Side-chain substitutions in a minibinder against an Enterococcus protein

The target is an iron-sulfur cluster biosynthesis family protein from Enterococcus, or possibly one domain of it.

Target sequence: MRILLDEAAKAKLLSYLGSDKVLLLTFEDGVGPYSQHAMIHMQTQFSINIISSKMEKNDYNEKIPSEIGDFWIKGYSKEELQEELRIKFNPRLSTFSLSGEGGMIDDNLGLIDFTKN

The site centers on a target loop containing M39, I40, H41, M42, Q43 and T44, with F27, D29, V31 and the helical residues E79 and E80 around it. A 91-residue minibinder meets this surface with a helix and several strands.

Starting binder sequence: GKRLRLEIEIRERNGERFDEVLLSGVFIVKDEEDANRAAFAMLRELRKLTGVRRFRKIGERREETPNGERETGYYRSEDNTVEIIATAEEV

All structures and binding effects described here are predicted by computer, not measured in a laboratory. Each variant is built on, and compared with, the working design, meaning the best one so far. Substitutions are always in the binder, and target residues are identified as such.

What happens when F40N, in the helix, is combined with G73Y, in a strand? Predicted affinity is lower, and the starting design stays. F40 lies against target F27, D29, H41 and M42, whereas G73 has no lasting contact. The variant cannot be placed reliably on the target, so its contacts are unknown. Losing a broad aromatic surface is a plausible cause, but the added tyrosine could also be responsible.

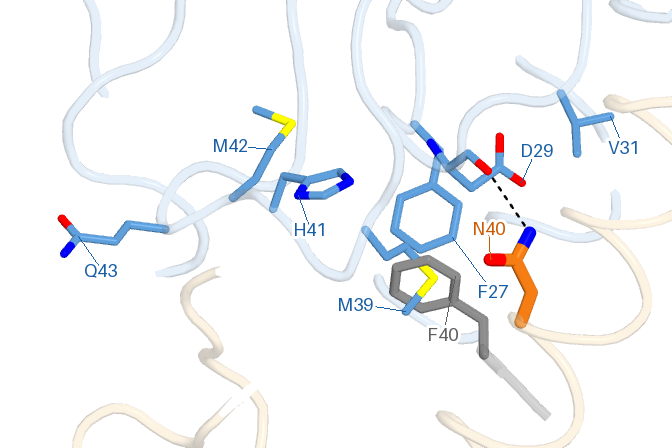
F40N is shown near target F27, D29, H41 and M42, with the old side chain gray, the new one orange and target residues blue. These views use one predicted model apiece and draw its polar contacts as dashes; some don't hold up in repeat predictions, and the text doesn't count them.

How does the binder respond to the strand substitutions E69D and A88E? Computed binding goes down, and the pair is dropped. Beforehand, E69 touches target M39, and A88 touches target M39 and I40. The new binding arrangement is uncertain. A charge at position 88 may suit these nonpolar neighbors poorly, though the shorter aspartate at 69 may contribute.

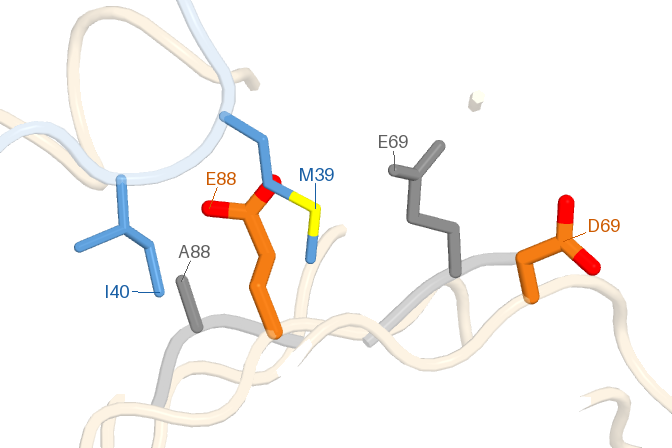
A88E and E69D are shown with target M39 and I40.

What does F40W do on its own? Predicted binding is improved, and this becomes the working design. Tryptophan retains the contacts with target F27, D29 and M42, reaches target Q43, and hydrogen-bonds to the backbone of target H41. Its larger ring carries an NH donor that phenylalanine lacks, which probably lets it cover the surface and satisfy a backbone carbonyl at once. Other contacts shift: binder N36 gains a hydrogen bond to the target M39 backbone, while binder F55 loses its backbone bond to target T44.

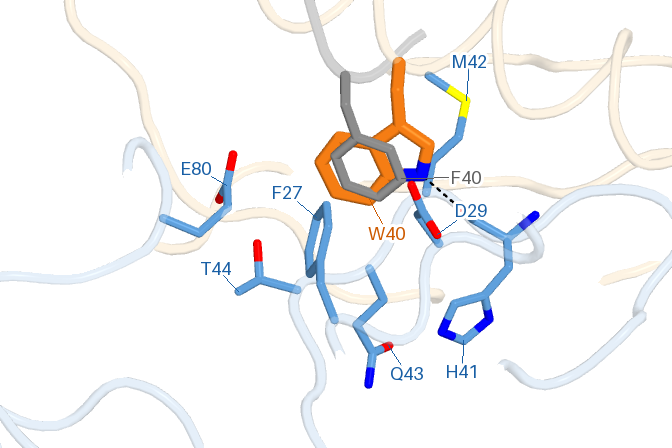
F40W is shown among target F27, D29, H41, M42 and Q43.

What is the effect of A39E, next door in the helix? Predicted affinity decreases sharply, so alanine stays. A39 sits against target M42, and with glutamate there is no dependable model of the complex. The likely problem is a larger, charged group forced into a snug nonpolar contact, where it would have to shed water.

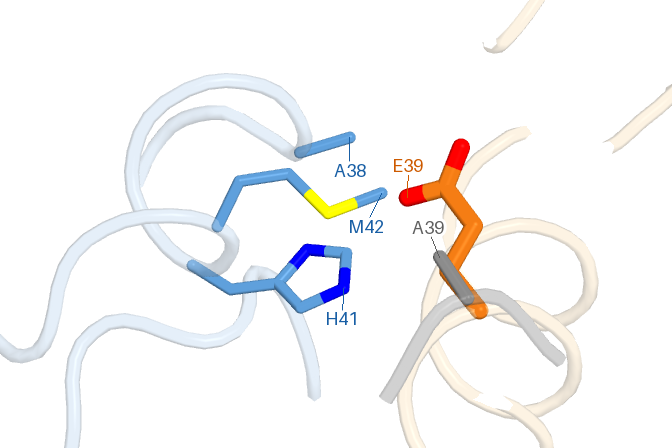
A39E is shown beside target A38, H41 and M42.

How does R37Y in the helix fare with F55L in a strand? Predicted affinity is lower, and neither is kept. Tyrosine rests on target V31, as arginine does. F55 only grazes target M42, Q43 and T44, whereas L55 hydrogen-bonds to target T44 through its backbone. Binder Y75 also gains contacts, but N36 loses its bond to the target M39 backbone. These mixed changes do not clearly explain the decline.

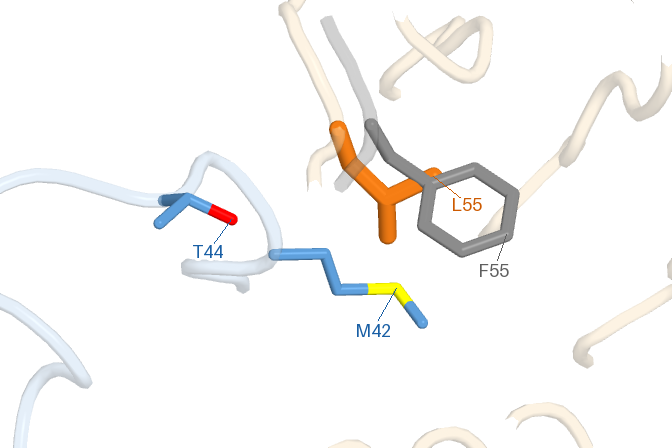
F55L is shown with target M42 and T44.

What if the side chain at 55 is removed altogether, with F55G? Computed binding goes down, and the working design stands. Glycine is as marginal at the interface as phenylalanine, but binder N36 and K57 lose hydrogen bonds to target M39 and Q43, and binder I84 leaves target M42. Glycine's flexibility may loosen a strand that positions other contacts.

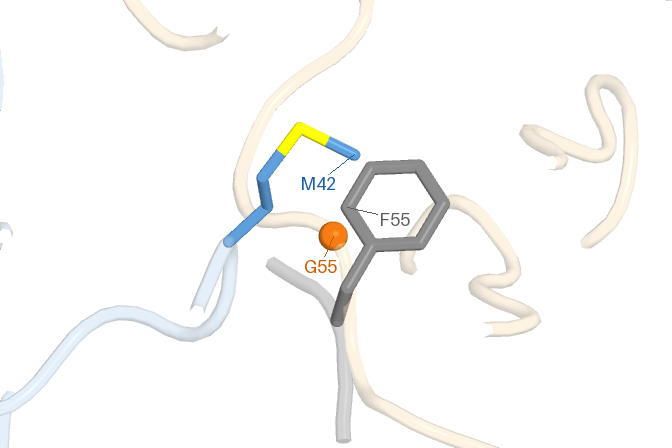
F55G is shown near target M42.

Where does pairing E32D, in the helix, with F55N lead? Predicted affinity increases, and both are carried forward. D32 touches target M39 just as E32 does. N55 forms backbone hydrogen bonds with target T44, and binder Y75 regains contact with target Q43. A small polar residue may suit this stretch of exposed backbone. However, the leucine variant makes the same T44 bonds without a predicted gain, so those bonds are not the whole explanation, and neither substitution can take sole credit.

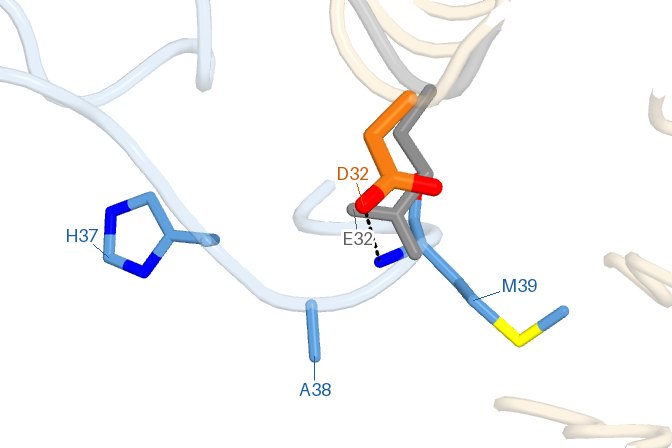
E32D is shown with target H37, A38 and M39.

Does trimming a strand residue with I8V matter? Predicted binding is essentially unchanged, and the working design keeps isoleucine. I8 reaches target M42, while valine, one carbon smaller, no longer does so consistently. This particular contact seems to contribute little.

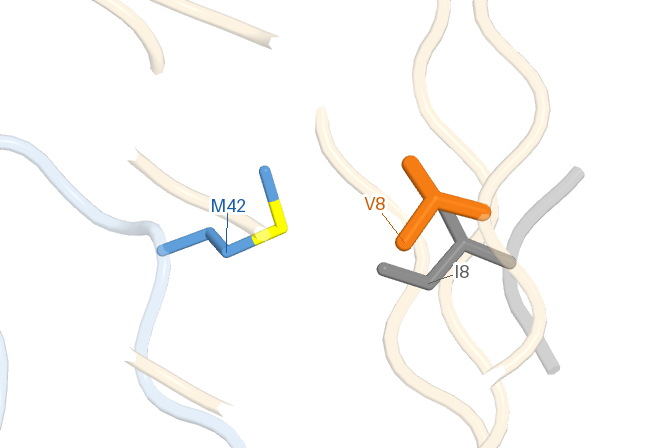
I8V is shown near target M42.

What comes of the strand substitutions E64K and V91I? Computed binding goes up, and the pair joins the working design. Neither position has a persistent target contact before or after, so the interface does not explain the gain. The charge reversal might favor a target with many acidic residues, or the binder's own fold might benefit, but both ideas are conjecture.

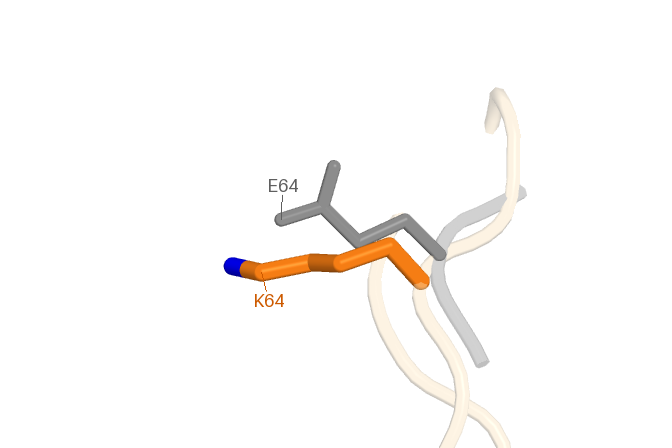
E64K is shown, with no target residue close enough to draw.

How do R54L, in a loop, and A88M act together? Predicted affinity is much lower, and both are discarded. L54 still touches target T44, and M88 still touches target M39 and I40, so the contacts reveal little. Leucine gives up arginine's charge and hydrogen-bond donors, while methionine may be too long for its space. Either could matter.

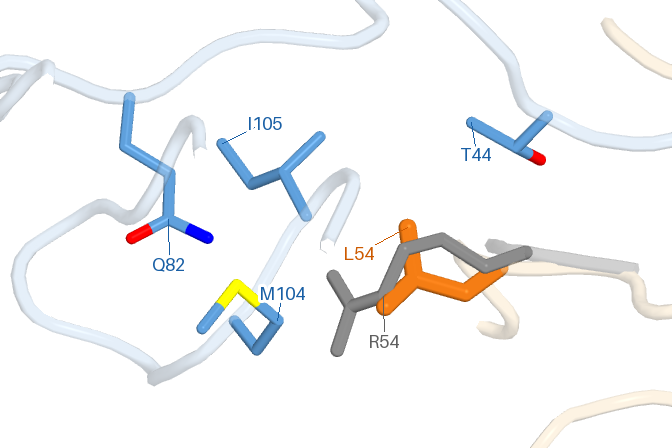
R54L is shown with target T44, Q82, M104 and I105.

What follows from the helix substitutions R37F and L43Q? Computed binding goes down steeply, leaving the working design as it is. Position 37 trades target V31 for target Y76. Q43 in the binder retains leucine's contact with target M42 and adds a hydrogen bond to the target H41 backbone. Meanwhile, binder D32 leaves target M39, and E33 loses its bond to the target G32 backbone. The helix may be seated differently, and a polar amide may be a poor replacement for leucine against methionine.

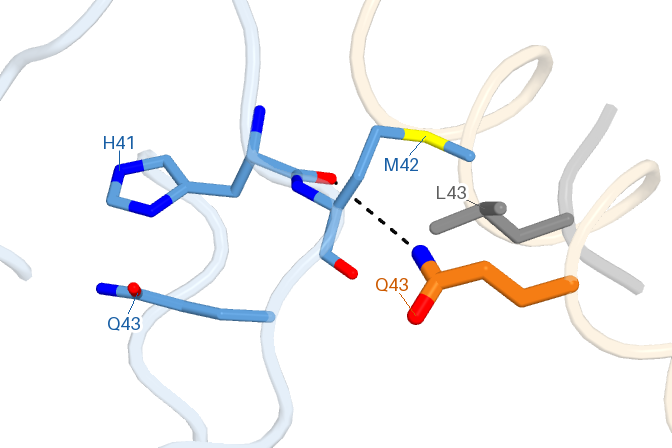
L43Q is shown with target H41, M42 and Q43.

What about the single strand substitution E83R? Predicted binding is greatly reduced, so glutamate remains. Neither side chain holds a contact with the target, yet binder R53 and N55 lose hydrogen bonds to target E79 and T44, and K57 leaves target Q43. The effect appears indirect: E83 may help organize this positively charged part of the binder. Adding positive charge is evidently no general recipe.

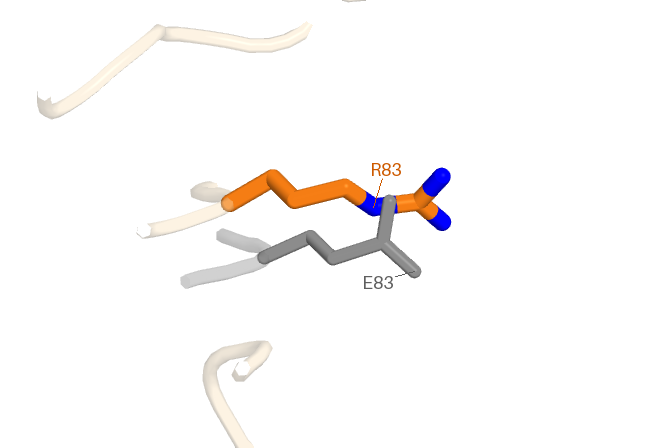
E83R is shown without target residues, as none is near enough.

How does A39Q perform alongside the strand substitution E71V? Predicted affinity decreases, and the pair is set aside. Glutamine keeps alanine's contact with target M42, adds target I40, and hydrogen-bonds to the backbones of target M39 and H41. Valine touches target M39 and I40 but cannot make glutamate's bond to the M39 backbone. Binder N36 and E33 also lose their bonds to target H41 and G32. The new hydrogen bonds may simply displace existing ones, and as with A39E, position 39 may prefer something small.

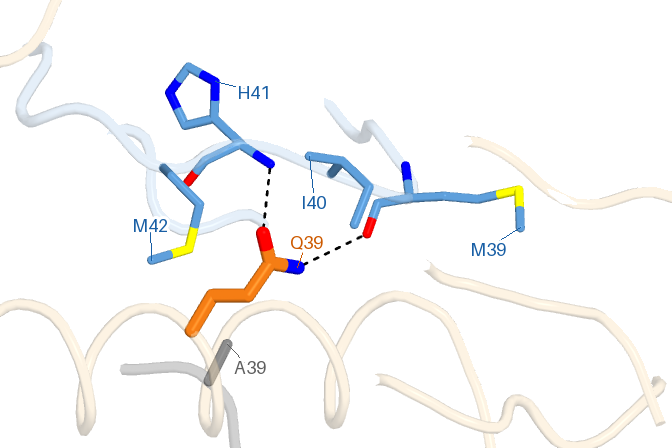
A39Q is shown with target M39, I40, H41 and M42.

What do K57R and A86L, both in strands, bring? Predicted affinity is far lower, and neither is retained. Arginine keeps lysine's backbone bond to target Q43 and adds a bond to the target I40 backbone. Leucine extends alanine's contact with target I40 to target M42. However, binder I8 loses target M42, and R53 loses its bond to target E79. Crowding by the larger side chains is possible, though the contacts alone do not account for so large a drop.

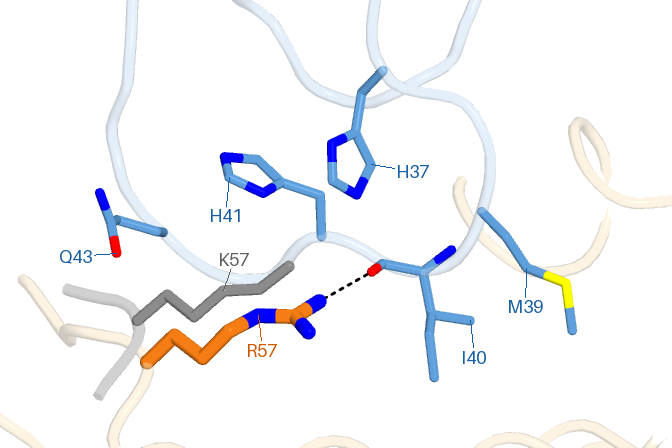
K57R is shown with target H37, M39, I40, H41 and Q43.

What results from I8L together with A88V? Predicted affinity is higher, and this becomes the working design. Leucine maintains the contact with target M42, while valine keeps target I40 and gives up target M39. Elsewhere, binder R44 and V52 meet target E79, and R54 bonds to the target E80 backbone, although R53 and K57 each lose a hydrogen bond. Modest reshaping of the nonpolar surface may seat the binder better, but the two contributions cannot be separated.

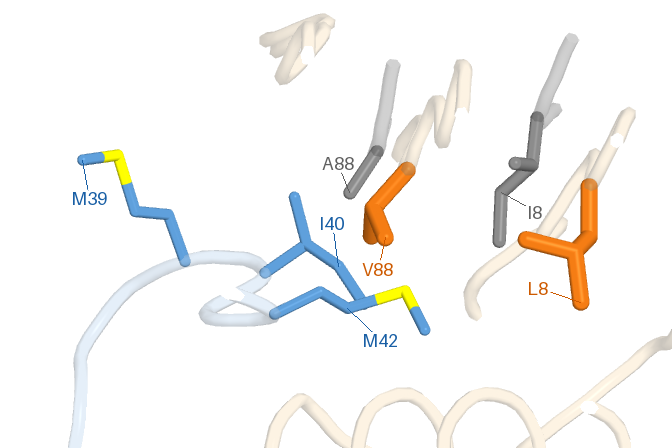
A88V and I8L are shown with target M39, I40 and M42.

How does the design respond to E33N, in the helix, with R54S? Predicted binding is reduced, and the working design is kept. N33 preserves glutamate's contact with target V31 and its bond to the target G32 backbone. R54 lies against target T44 and I105 and bonds to the target E80 backbone, whereas serine only brushes T44 and E80. Binder R47 also loses its salt bridge to target E79. Lost reach at position 54 is the more visible explanation, though E33N is not ruled out.

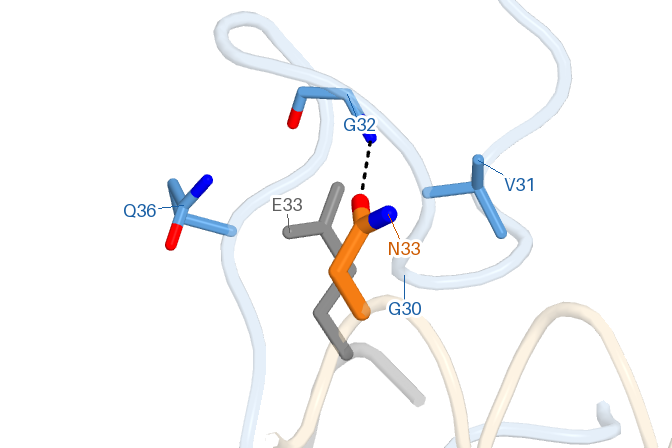
E33N is shown with target G30, V31, G32 and Q36.

The best design overall carries I8L, E32D, F40W, F55N, E64K, A88V and V91I. Its interface is modelled with confidence, and its predicted affinity is much higher than at the start.

Final binder sequence: GKRLRLELEIRERNGERFDEVLLSGVFIVKDDEDANRAAWAMLRELRKLTGVRRNRKIGERREKTPNGERETGYYRSEDNTVEIIATVEEI

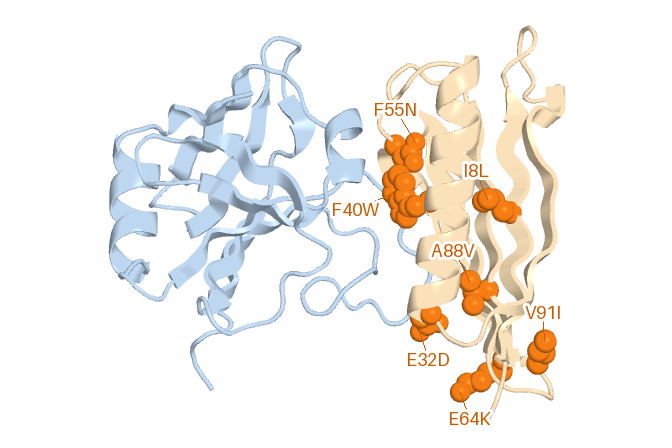
The final complex is shown with the target pale blue, the binder pale orange and the side chains that differ from the start as orange spheres.

The predictions favor a binder that surrounds target M42 and I40 with small or medium nonpolar side chains: A39, L43, L8 and I84 at M42, and A86 and V88 at I40. The clearest individual gain is tryptophan at binder position 40, combining broad packing with a hydrogen bond to the target H41 backbone. Binder N36 and N55 supply polar partners for the target loop's backbone, while R47 pairs with target E79 and E80, and R54 spans target T44, E80 and I105.

The predictions argue against glutamate at binder position 39, glycine at 55 and arginine at 83. On the weaker evidence of paired substitutions, they also discourage long side chains at 86 and 88, a polar residue at 43, and replacing R37 or R54. Extra contacts appear useful only when the surrounding packing and backbone hydrogen bonds can accommodate them.